The starting design was a 126-residue nanobody against a YjgF-like protein from leotiomyceta.

Target: MVYVSGSLGIDPSTGRFVEGTVADRTDQIFRNISAILQEAGSSLKNIVKVNIFLTDMSNFQIMNEAYAKNIPEGVKPVRTCVAVKELPFGSDVEIECIAALDAV

Starting design: QVQLVESGGGSVQAGGSLRLSCAASGNISSILTMGWFRQAPGKEREGVAALDPKFRMAYYADSVKGRFTVSLDNAKNTVYLQMNSLKPEDTALYYCAAEVDRKGLLLLDESGYDYWGQGTQVTVSA

Modelled complex:
């Protein structure tokens, strides 16, 4: 199993949060998670659990649209989404996940 | 109103380690993010690491991931940069910086930081 700690919408090529909405930051988070999973011998299709933290639940629908685009078709991961007062570095969204390893 | 003083620079051979310190003074309760930056000869200053001291969460540039570690000693108001497996490419003047006004944020971008130290030299020989 691969455990991916909380990921933020930071573009690794610039070291900055991606501009735009929480959807844009969600897309970047999944790019970052995908890179971590591939390095560990897994992929987005193998995610089994996702935890999503928002600083404002009014962003849920916008976040959820981006989330749905990034999760592969098939059996979806189980998911929790909650609001928190603040996130690291002033982020408005943070996502962590657990994934299975690719089969041999 | 924040003063930052770096120390711990020096010369090492490739594969060696150094630990840099950044001692903060003044209005330290206003610090939102601590950053480490470096400038190699003939190059622009680049972000190395950022630390959110409240969450004790760090973000690293790809070029240093797995080799450098940021840590915080609250009792001493000091942030450390542990640099392991040093390469000649790590040779640079290393700066500590602090963000005190949230700027919607710019972790490894120097424009996000309000106060700067004067730098400490790190030289890594082949």
């Amino acid at each position: 199993m691969v455990y991916v700690s909380g990921s933020l919408g930071i573009d690794p090529s610039t070291g900055r949060f991606v501009e735009g909405t929480v959807a844009d930051r969600t897309d970047q988070i999944f790019r970052n998670i995908s890179a971590i999973l591939q390095e560990a011998g897994s992929s987005l299709k193998n995610i089994v659990k996702v935890n999503i933290f928002l600083t404002d639940m009014s962003n849920f629908q916008i976040m959820n649209e981006a989330y749905a685009k990034n999760i592969p078709e098939g059996v979806k991961p189980v998911r929790t989404c909650v609001a928190v007062k603040e996130l690291p570095f002033g982020s408005d969204v943070e996502i962590e996940c657990i994934a299975a390893l690719d089969a041999v | 109103q924040v003063q930052l003083v770096e120390s711990g620079g020096g010369s090492v051979q490739a594969g060696g380690s150094l630990r840099l310190s950044c001692a903060a003074s003044g209005n330290i309760s206003s610090i939102l993010t601590m950053g480490w930056f470096r400038q190699a000869p003939g190059k622009e200053r680049e972000g190395v690491a950022a630390l959110d001291p409240k969450f004790r969460m760090a973000y690293y540039a790809d070029s240093v991931k797995g080799r450098f570690t940021v840590s915080l000693d609250n009792a001493k108001n000091t942030v450390y940069l542990q640099m392991n497996s040093l390469k000649p490419e790590d040779t640079a003047l290393y700066y500590c910086a602090a963000e005190v006004d949230r700027k919607g944020l710019l972790l490894l971008d120097e424009s996000g930081y309000d106060y700067w130290g004067q730098g400490t030299q790190v030289t890594v020989s082949a």

Numbering is sequential along each chain, without an antibody scheme. All structures and binding changes were computed, and none was checked by measurement.

The nanobody sat across two target loops. All three of its CDRs converged on target F89, with CDR2 also covering the neighbouring E86 to P88. CDR3 ran along target G15 to F17, pairing backbone to backbone. This design was the first reference.

## Mutant 1

The mutation was D to S at position 109, where the CDR3 aspartate had formed a salt bridge with target R16. Predicted affinity was lower. Serine only grazed R16 and, being neutral, could not replace the charge pairing.

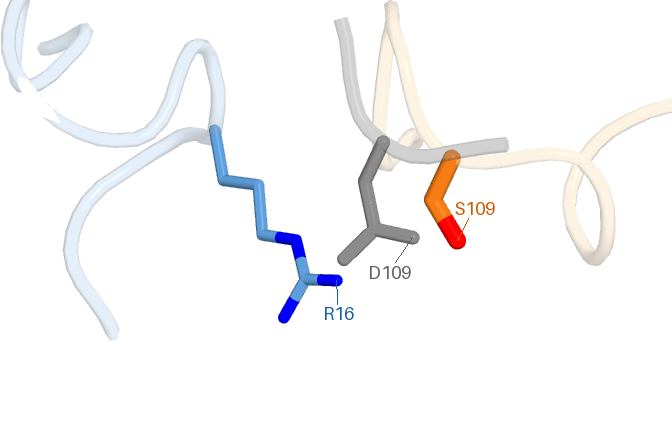
D to S at position 109 beside target R16, with the old side chain gray, the new one orange and target residues blue. Dashes in these pictures mark polar contacts in a single prediction; the discussion ignores those that don't recur across predictions.

## Mutant 2

CDR3 leucine, which lay against target R16, was changed: L to Y at position 106. Predicted affinity was essentially unchanged, and the reference stayed. Tyrosine kept the contact, suggesting that either side chain could cover the arginine.

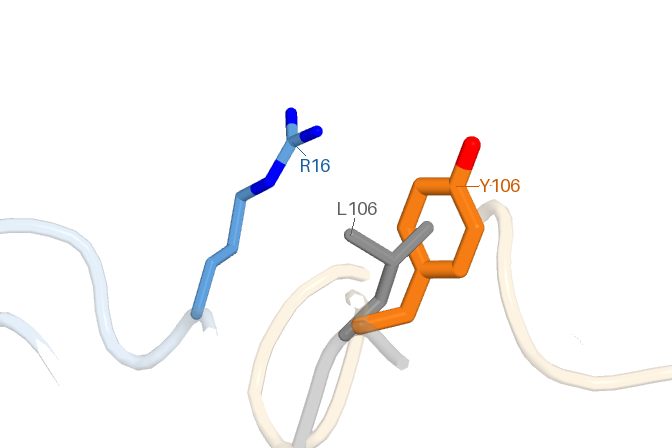
L to Y at position 106, with target R16.

## Mutant 3

This mutant combined Y to V at position 59 with R to K at position 102. The tyrosine had touched target I10 and F89, and the arginine had hydrogen-bonded to the F89 backbone. It was a poorer predicted binder. Valine no longer reached I10, lysine lost the hydrogen bond, and binder L108 lost its backbone bond to target G15. Either shorter side chain could have been responsible.

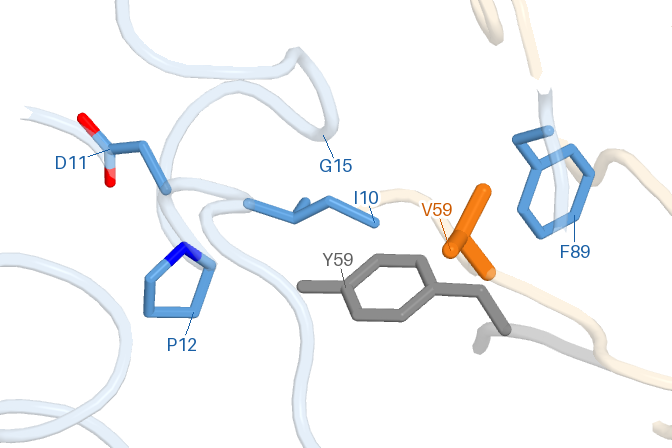
Y to V at position 59, with target I10, G15 and F89.

## Mutant 4

S to G at position 111 altered a CDR3 residue with no stable target contact. Predicted affinity stayed about level, so the mutation was not kept. Glycine made no lasting contact either.

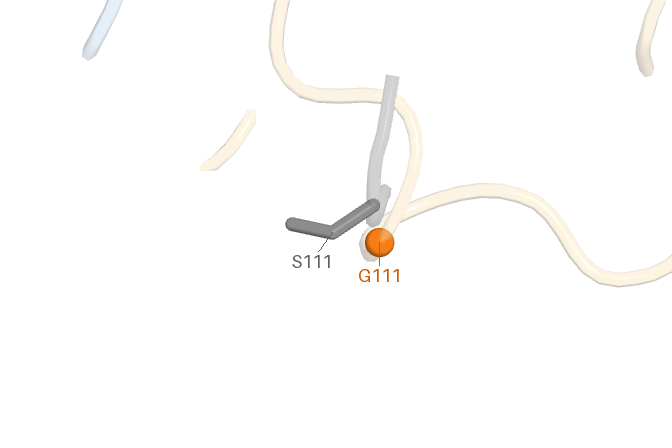
S to G at position 111, with no target residue near enough to draw.

## Mutant 5

CDR2 received A to I at position 50 and D to L at position 52. Both original residues had touched target F89, and the aspartate had hydrogen-bonded to its backbone. Predicted affinity was far lower, and no reliable binding pose emerged. Crowding around F89 or loss of the hydrogen bond could have been the cause.

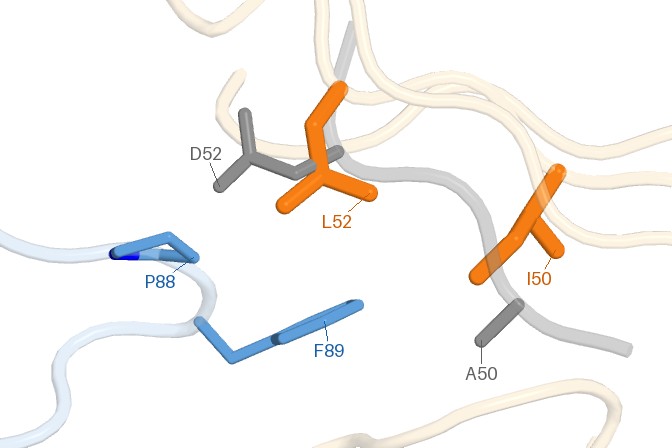
A to I at position 50 and D to L at position 52, with target P88 and F89.

## Mutant 6

D to L at position 52 was tested alone, again removing the aspartate bonded to target F89. This too was a much poorer predicted binder, with no dependable pose. The leucine was therefore enough to do the damage, probably because it cannot accept a backbone hydrogen bond.

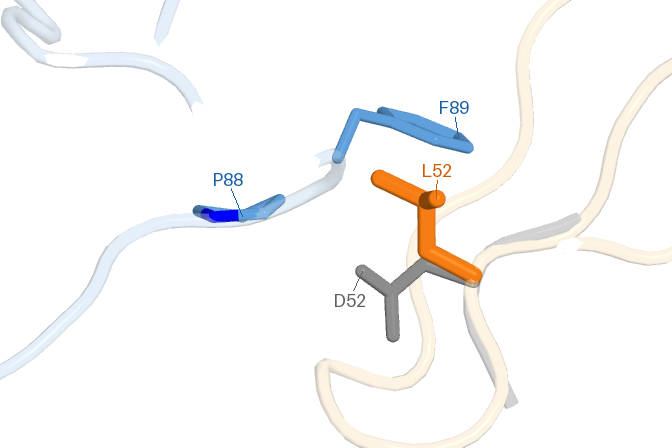
D to L at position 52, laid onto the reference pose, with target P88 and F89.

## Mutant 7

In CDR1, T to A at position 33 trimmed a residue resting on target F89. Predicted affinity came out lower. Alanine still touched F89, but binder Y59 no longer did, suggesting that threonine helped seat the ring among its neighbours.

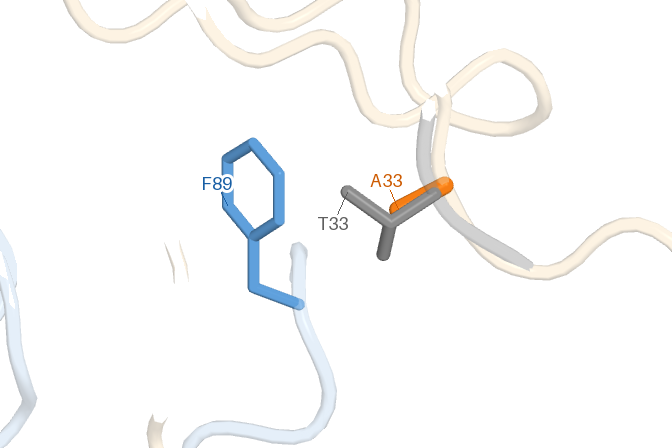
T to A at position 33, with target F89.

## Mutant 8

K to H at position 54 accompanied Y to F at position 59. The lysine had formed a salt bridge with target E86, while the tyrosine had touched target I10 and F89. The mutant was a far poorer predicted binder and could not be placed confidently. Mostly uncharged histidine would pair weakly with E86, though the missing tyrosine hydroxyl may also have mattered.

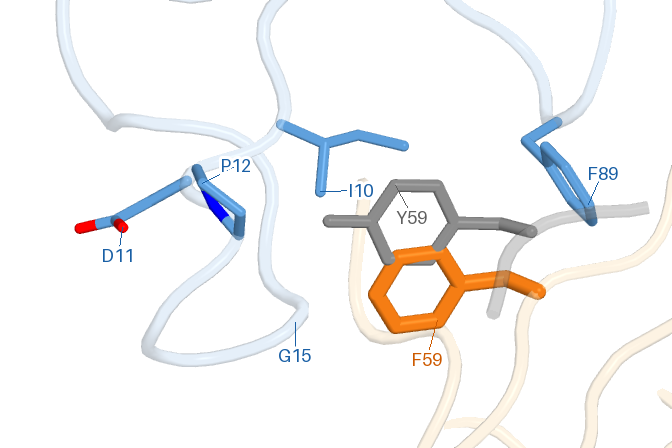
Y to F at position 59, with target I10, G15 and F89.

## Mutant 9

The CDR3 mutations were L to G at position 105 and L to T at position 107. L105 had met target F17 through packing and a backbone hydrogen bond, and L107 had lain against target I10, F17 and F89. Predicted affinity was much lower, with no trustworthy pose. Shrinking both leucines together may have removed too much hydrophobic surface.

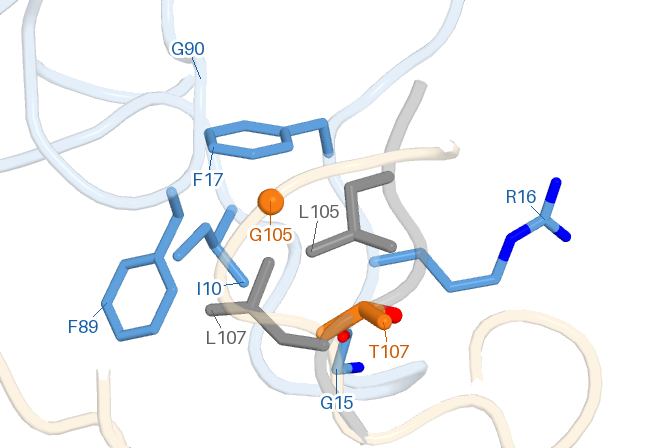
L to G at position 105 and L to T at position 107, laid onto the reference pose, with target I10, F17 and F89.

## Mutant 10

R to E at position 56 was paired with L to I at position 107. The CDR2 arginine had no lasting target contact, whereas the leucine touched target I10, F17 and F89. The result was a better predicted binder and became the reference. Isoleucine kept those contacts and added a backbone hydrogen bond to target G15, perhaps because beta-branching favors an extended backbone. E56 made no stable contact, but its contribution could not be separated.

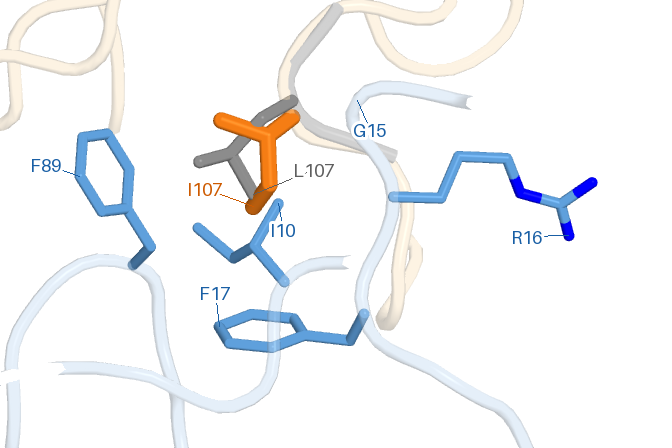
L to I at position 107, with target I10, G15, F17 and F89.

## Mutant 11

I to T at position 107 put a polar residue where isoleucine had touched target I10, F17 and F89. Predicted affinity was lower. Threonine hydrogen-bonded to the target G15 backbone but lost I10, and binder L105 lost its backbone bond to F17. The site seemed to prefer a larger, nonpolar side chain.

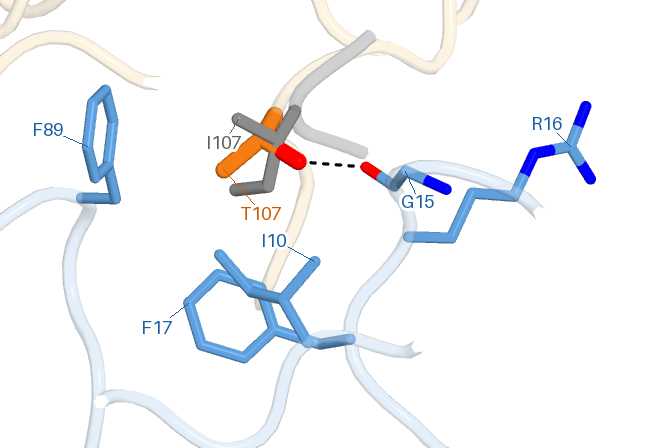
I to T at position 107, with target I10, G15, F17 and F89.

## Mutant 12

F to T at position 55 removed a CDR2 ring spanning target E86, L87 and P88. This made a much poorer predicted binder. Threonine reached only P88, while binder K54 stopped packing against E86 and binder I107 lost its bond to target G15. The ring's broad face had probably steadied the wider interface.

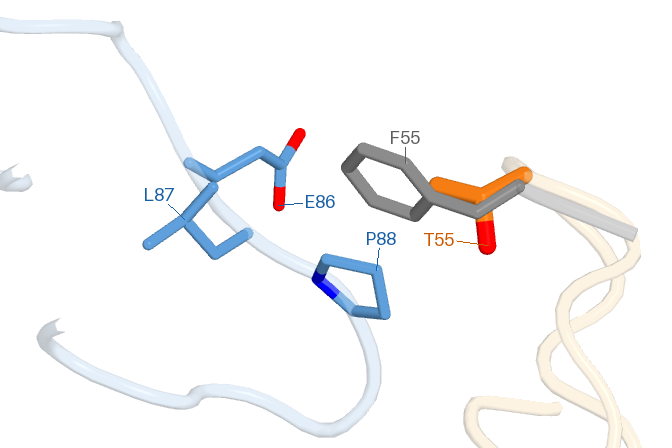
F to T at position 55, with target E86, L87 and P88.

## Mutant 13

L to G at position 105 was tried alone. In the reference, this leucine touched target F17 and E19 and hydrogen-bonded to the F17 backbone. Predicted affinity was higher, and the mutant became the reference. Glycine kept only the backbone bond, and its flexibility may have let CDR3 settle more comfortably. Unlike in mutant 9, position 107 held a large hydrophobic residue.

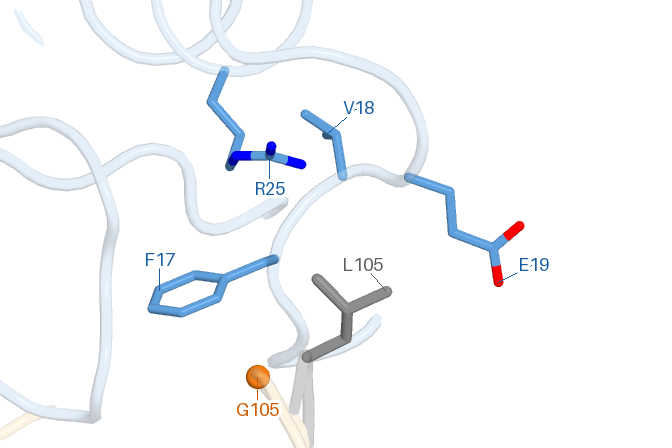
L to G at position 105, with target F17, V18, E19 and R25.

## Mutant 14

I to V at position 107 shortened a residue that now touched target I10, R16, F17 and F89 and bonded to G15. The mutant was a poorer predicted binder. Valine lost the R16 contact and the backbone bond, so beta-branching apparently needed isoleucine's extra reach as well.

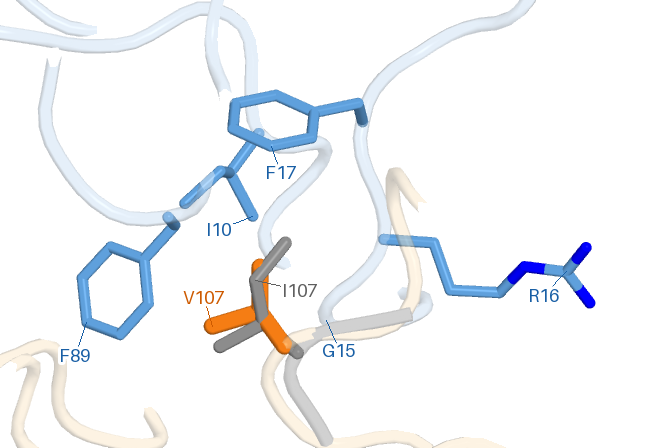
I to V at position 107, with target I10, G15, R16, F17 and F89.

## Mutant 15

L to D at position 106 replaced the leucine lying against target R16. Predicted affinity was far lower, and the pose was unresolved. Although aspartate could in principle pair with arginine, the tolerance for leucine and tyrosine suggested that this position needed uncharged bulk.

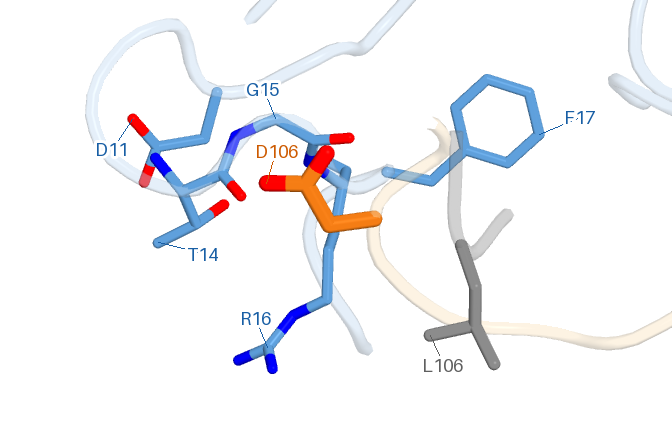
L to D at position 106, laid onto the reference pose, with target D11, G15, R16 and F17.

## Mutant 16

Y to G at position 59 came with L to Y at position 108. The tyrosine had touched target I10 and F89, and the leucine had rested on target G15 with a backbone hydrogen bond. A much poorer predicted binder resulted. G59 had no stable contact, Y108 touched G15 without the bond, and binder I107 and D109 lost packing against target R16. Both mutations may have loosened the interface.

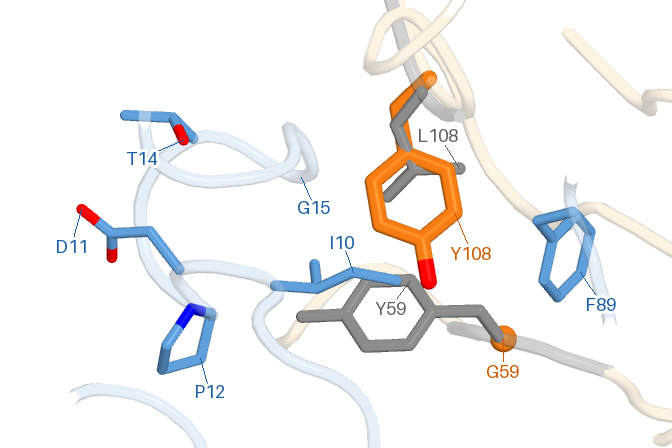
Y to G at position 59 and L to Y at position 108, with target I10, G15 and F89.

## Mutant 17

K to Y at position 54 replaced the salt-bridge partner of target E86. Predicted affinity was much lower, and no convincing pose was found. Together with the histidine in mutant 8, this pointed to a need for a flexible, positively charged side chain.

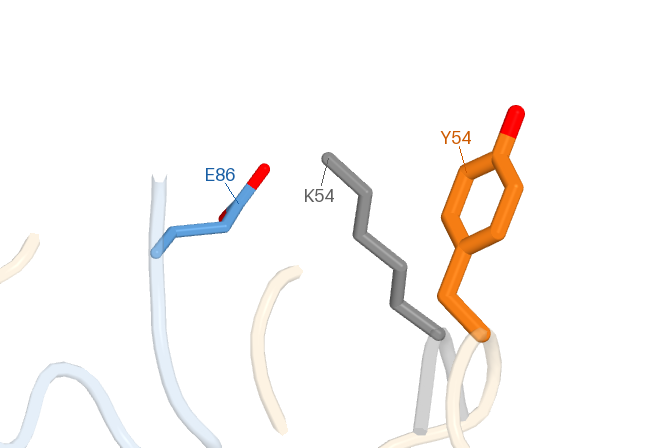
K to Y at position 54, laid onto the reference pose, with target E86.

## Mutant 18

G to A at position 105 added a methyl group where glycine had made only a backbone bond to target F17. This was a poorer predicted binder. Alanine kept that bond and touched F17, but binder I107 lost its bond to target G15. As with leucine, a side chain here may have constrained the loop more than its packing repaid.

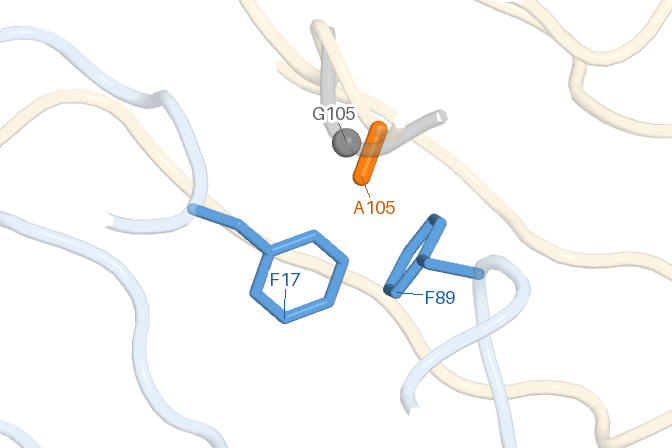
G to A at position 105, with target F17 and F89.

## Mutant 19

The mutations were F to W at position 55 and I to K at position 107. The phenylalanine had covered target E86 to P88, and the isoleucine had touched target I10, R16, F17 and F89. Predicted affinity was far lower, with no reliable pose. Lysine likely suited the hydrophobic patch poorly, although the larger tryptophan may also have interfered.

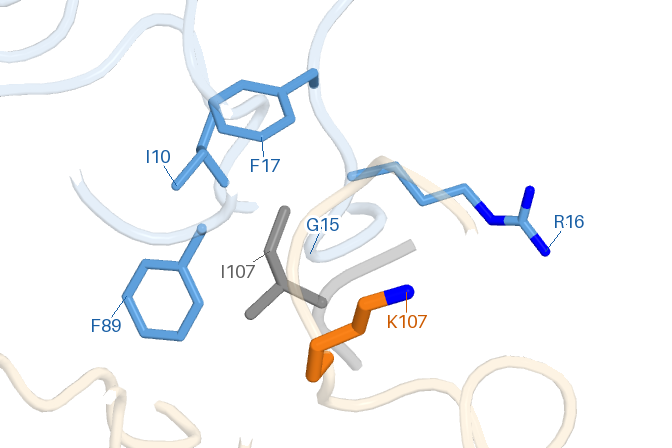
I to K at position 107, with target I10, R16, F17 and F89.

## The resulting design

Mutant 13 was the best design, carrying R to E at position 56, L to G at position 105 and L to I at position 107. Its predicted affinity was far higher than the starting design's, and the modelled interface was moderately confident.

Final design: QVQLVESGGGSVQAGGSLRLSCAASGNISSILTMGWFRQAPGKEREGVAALDPKFEMAYYADSVKGRFTVSLDNAKNTVYLQMNSLKPEDTALYYCAAEVDRKGGLILDESGYDYWGQGTQVTVSA

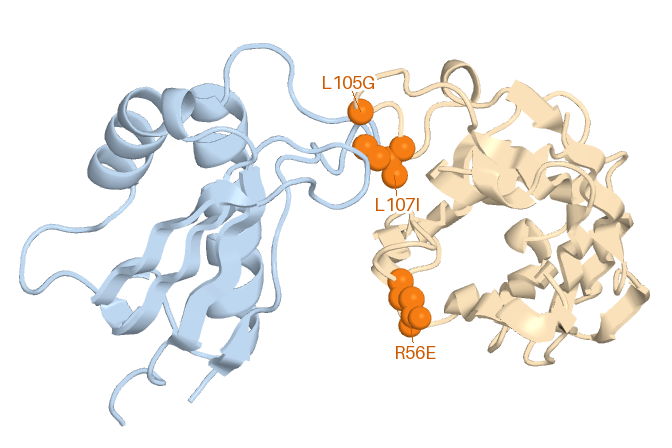
The final complex, with the target pale blue, the binder pale orange and side chains that differ from the start as orange spheres.

The predictions favored a binder that enclosed target F89, with threonine at position 33 and a hydrogen-bonding aspartate at 52. Binder Y59 and R102 also lined this site, though neither was changed alone. They favored opposite charges at the edges, binder K54 for target E86 and binder D109 for target R16, and a phenylalanine at 55 across target E86 to P88.

In CDR3, they favored backbone pairing with target G15 and F17, with glycine at 105, uncharged bulk at 106 and isoleucine at 107 against target I10, F17 and F89. They argued against removing the salt bridges, making 52 hydrophobic, shrinking 33 or 55, placing an acid at 106, or making 107 smaller or polar.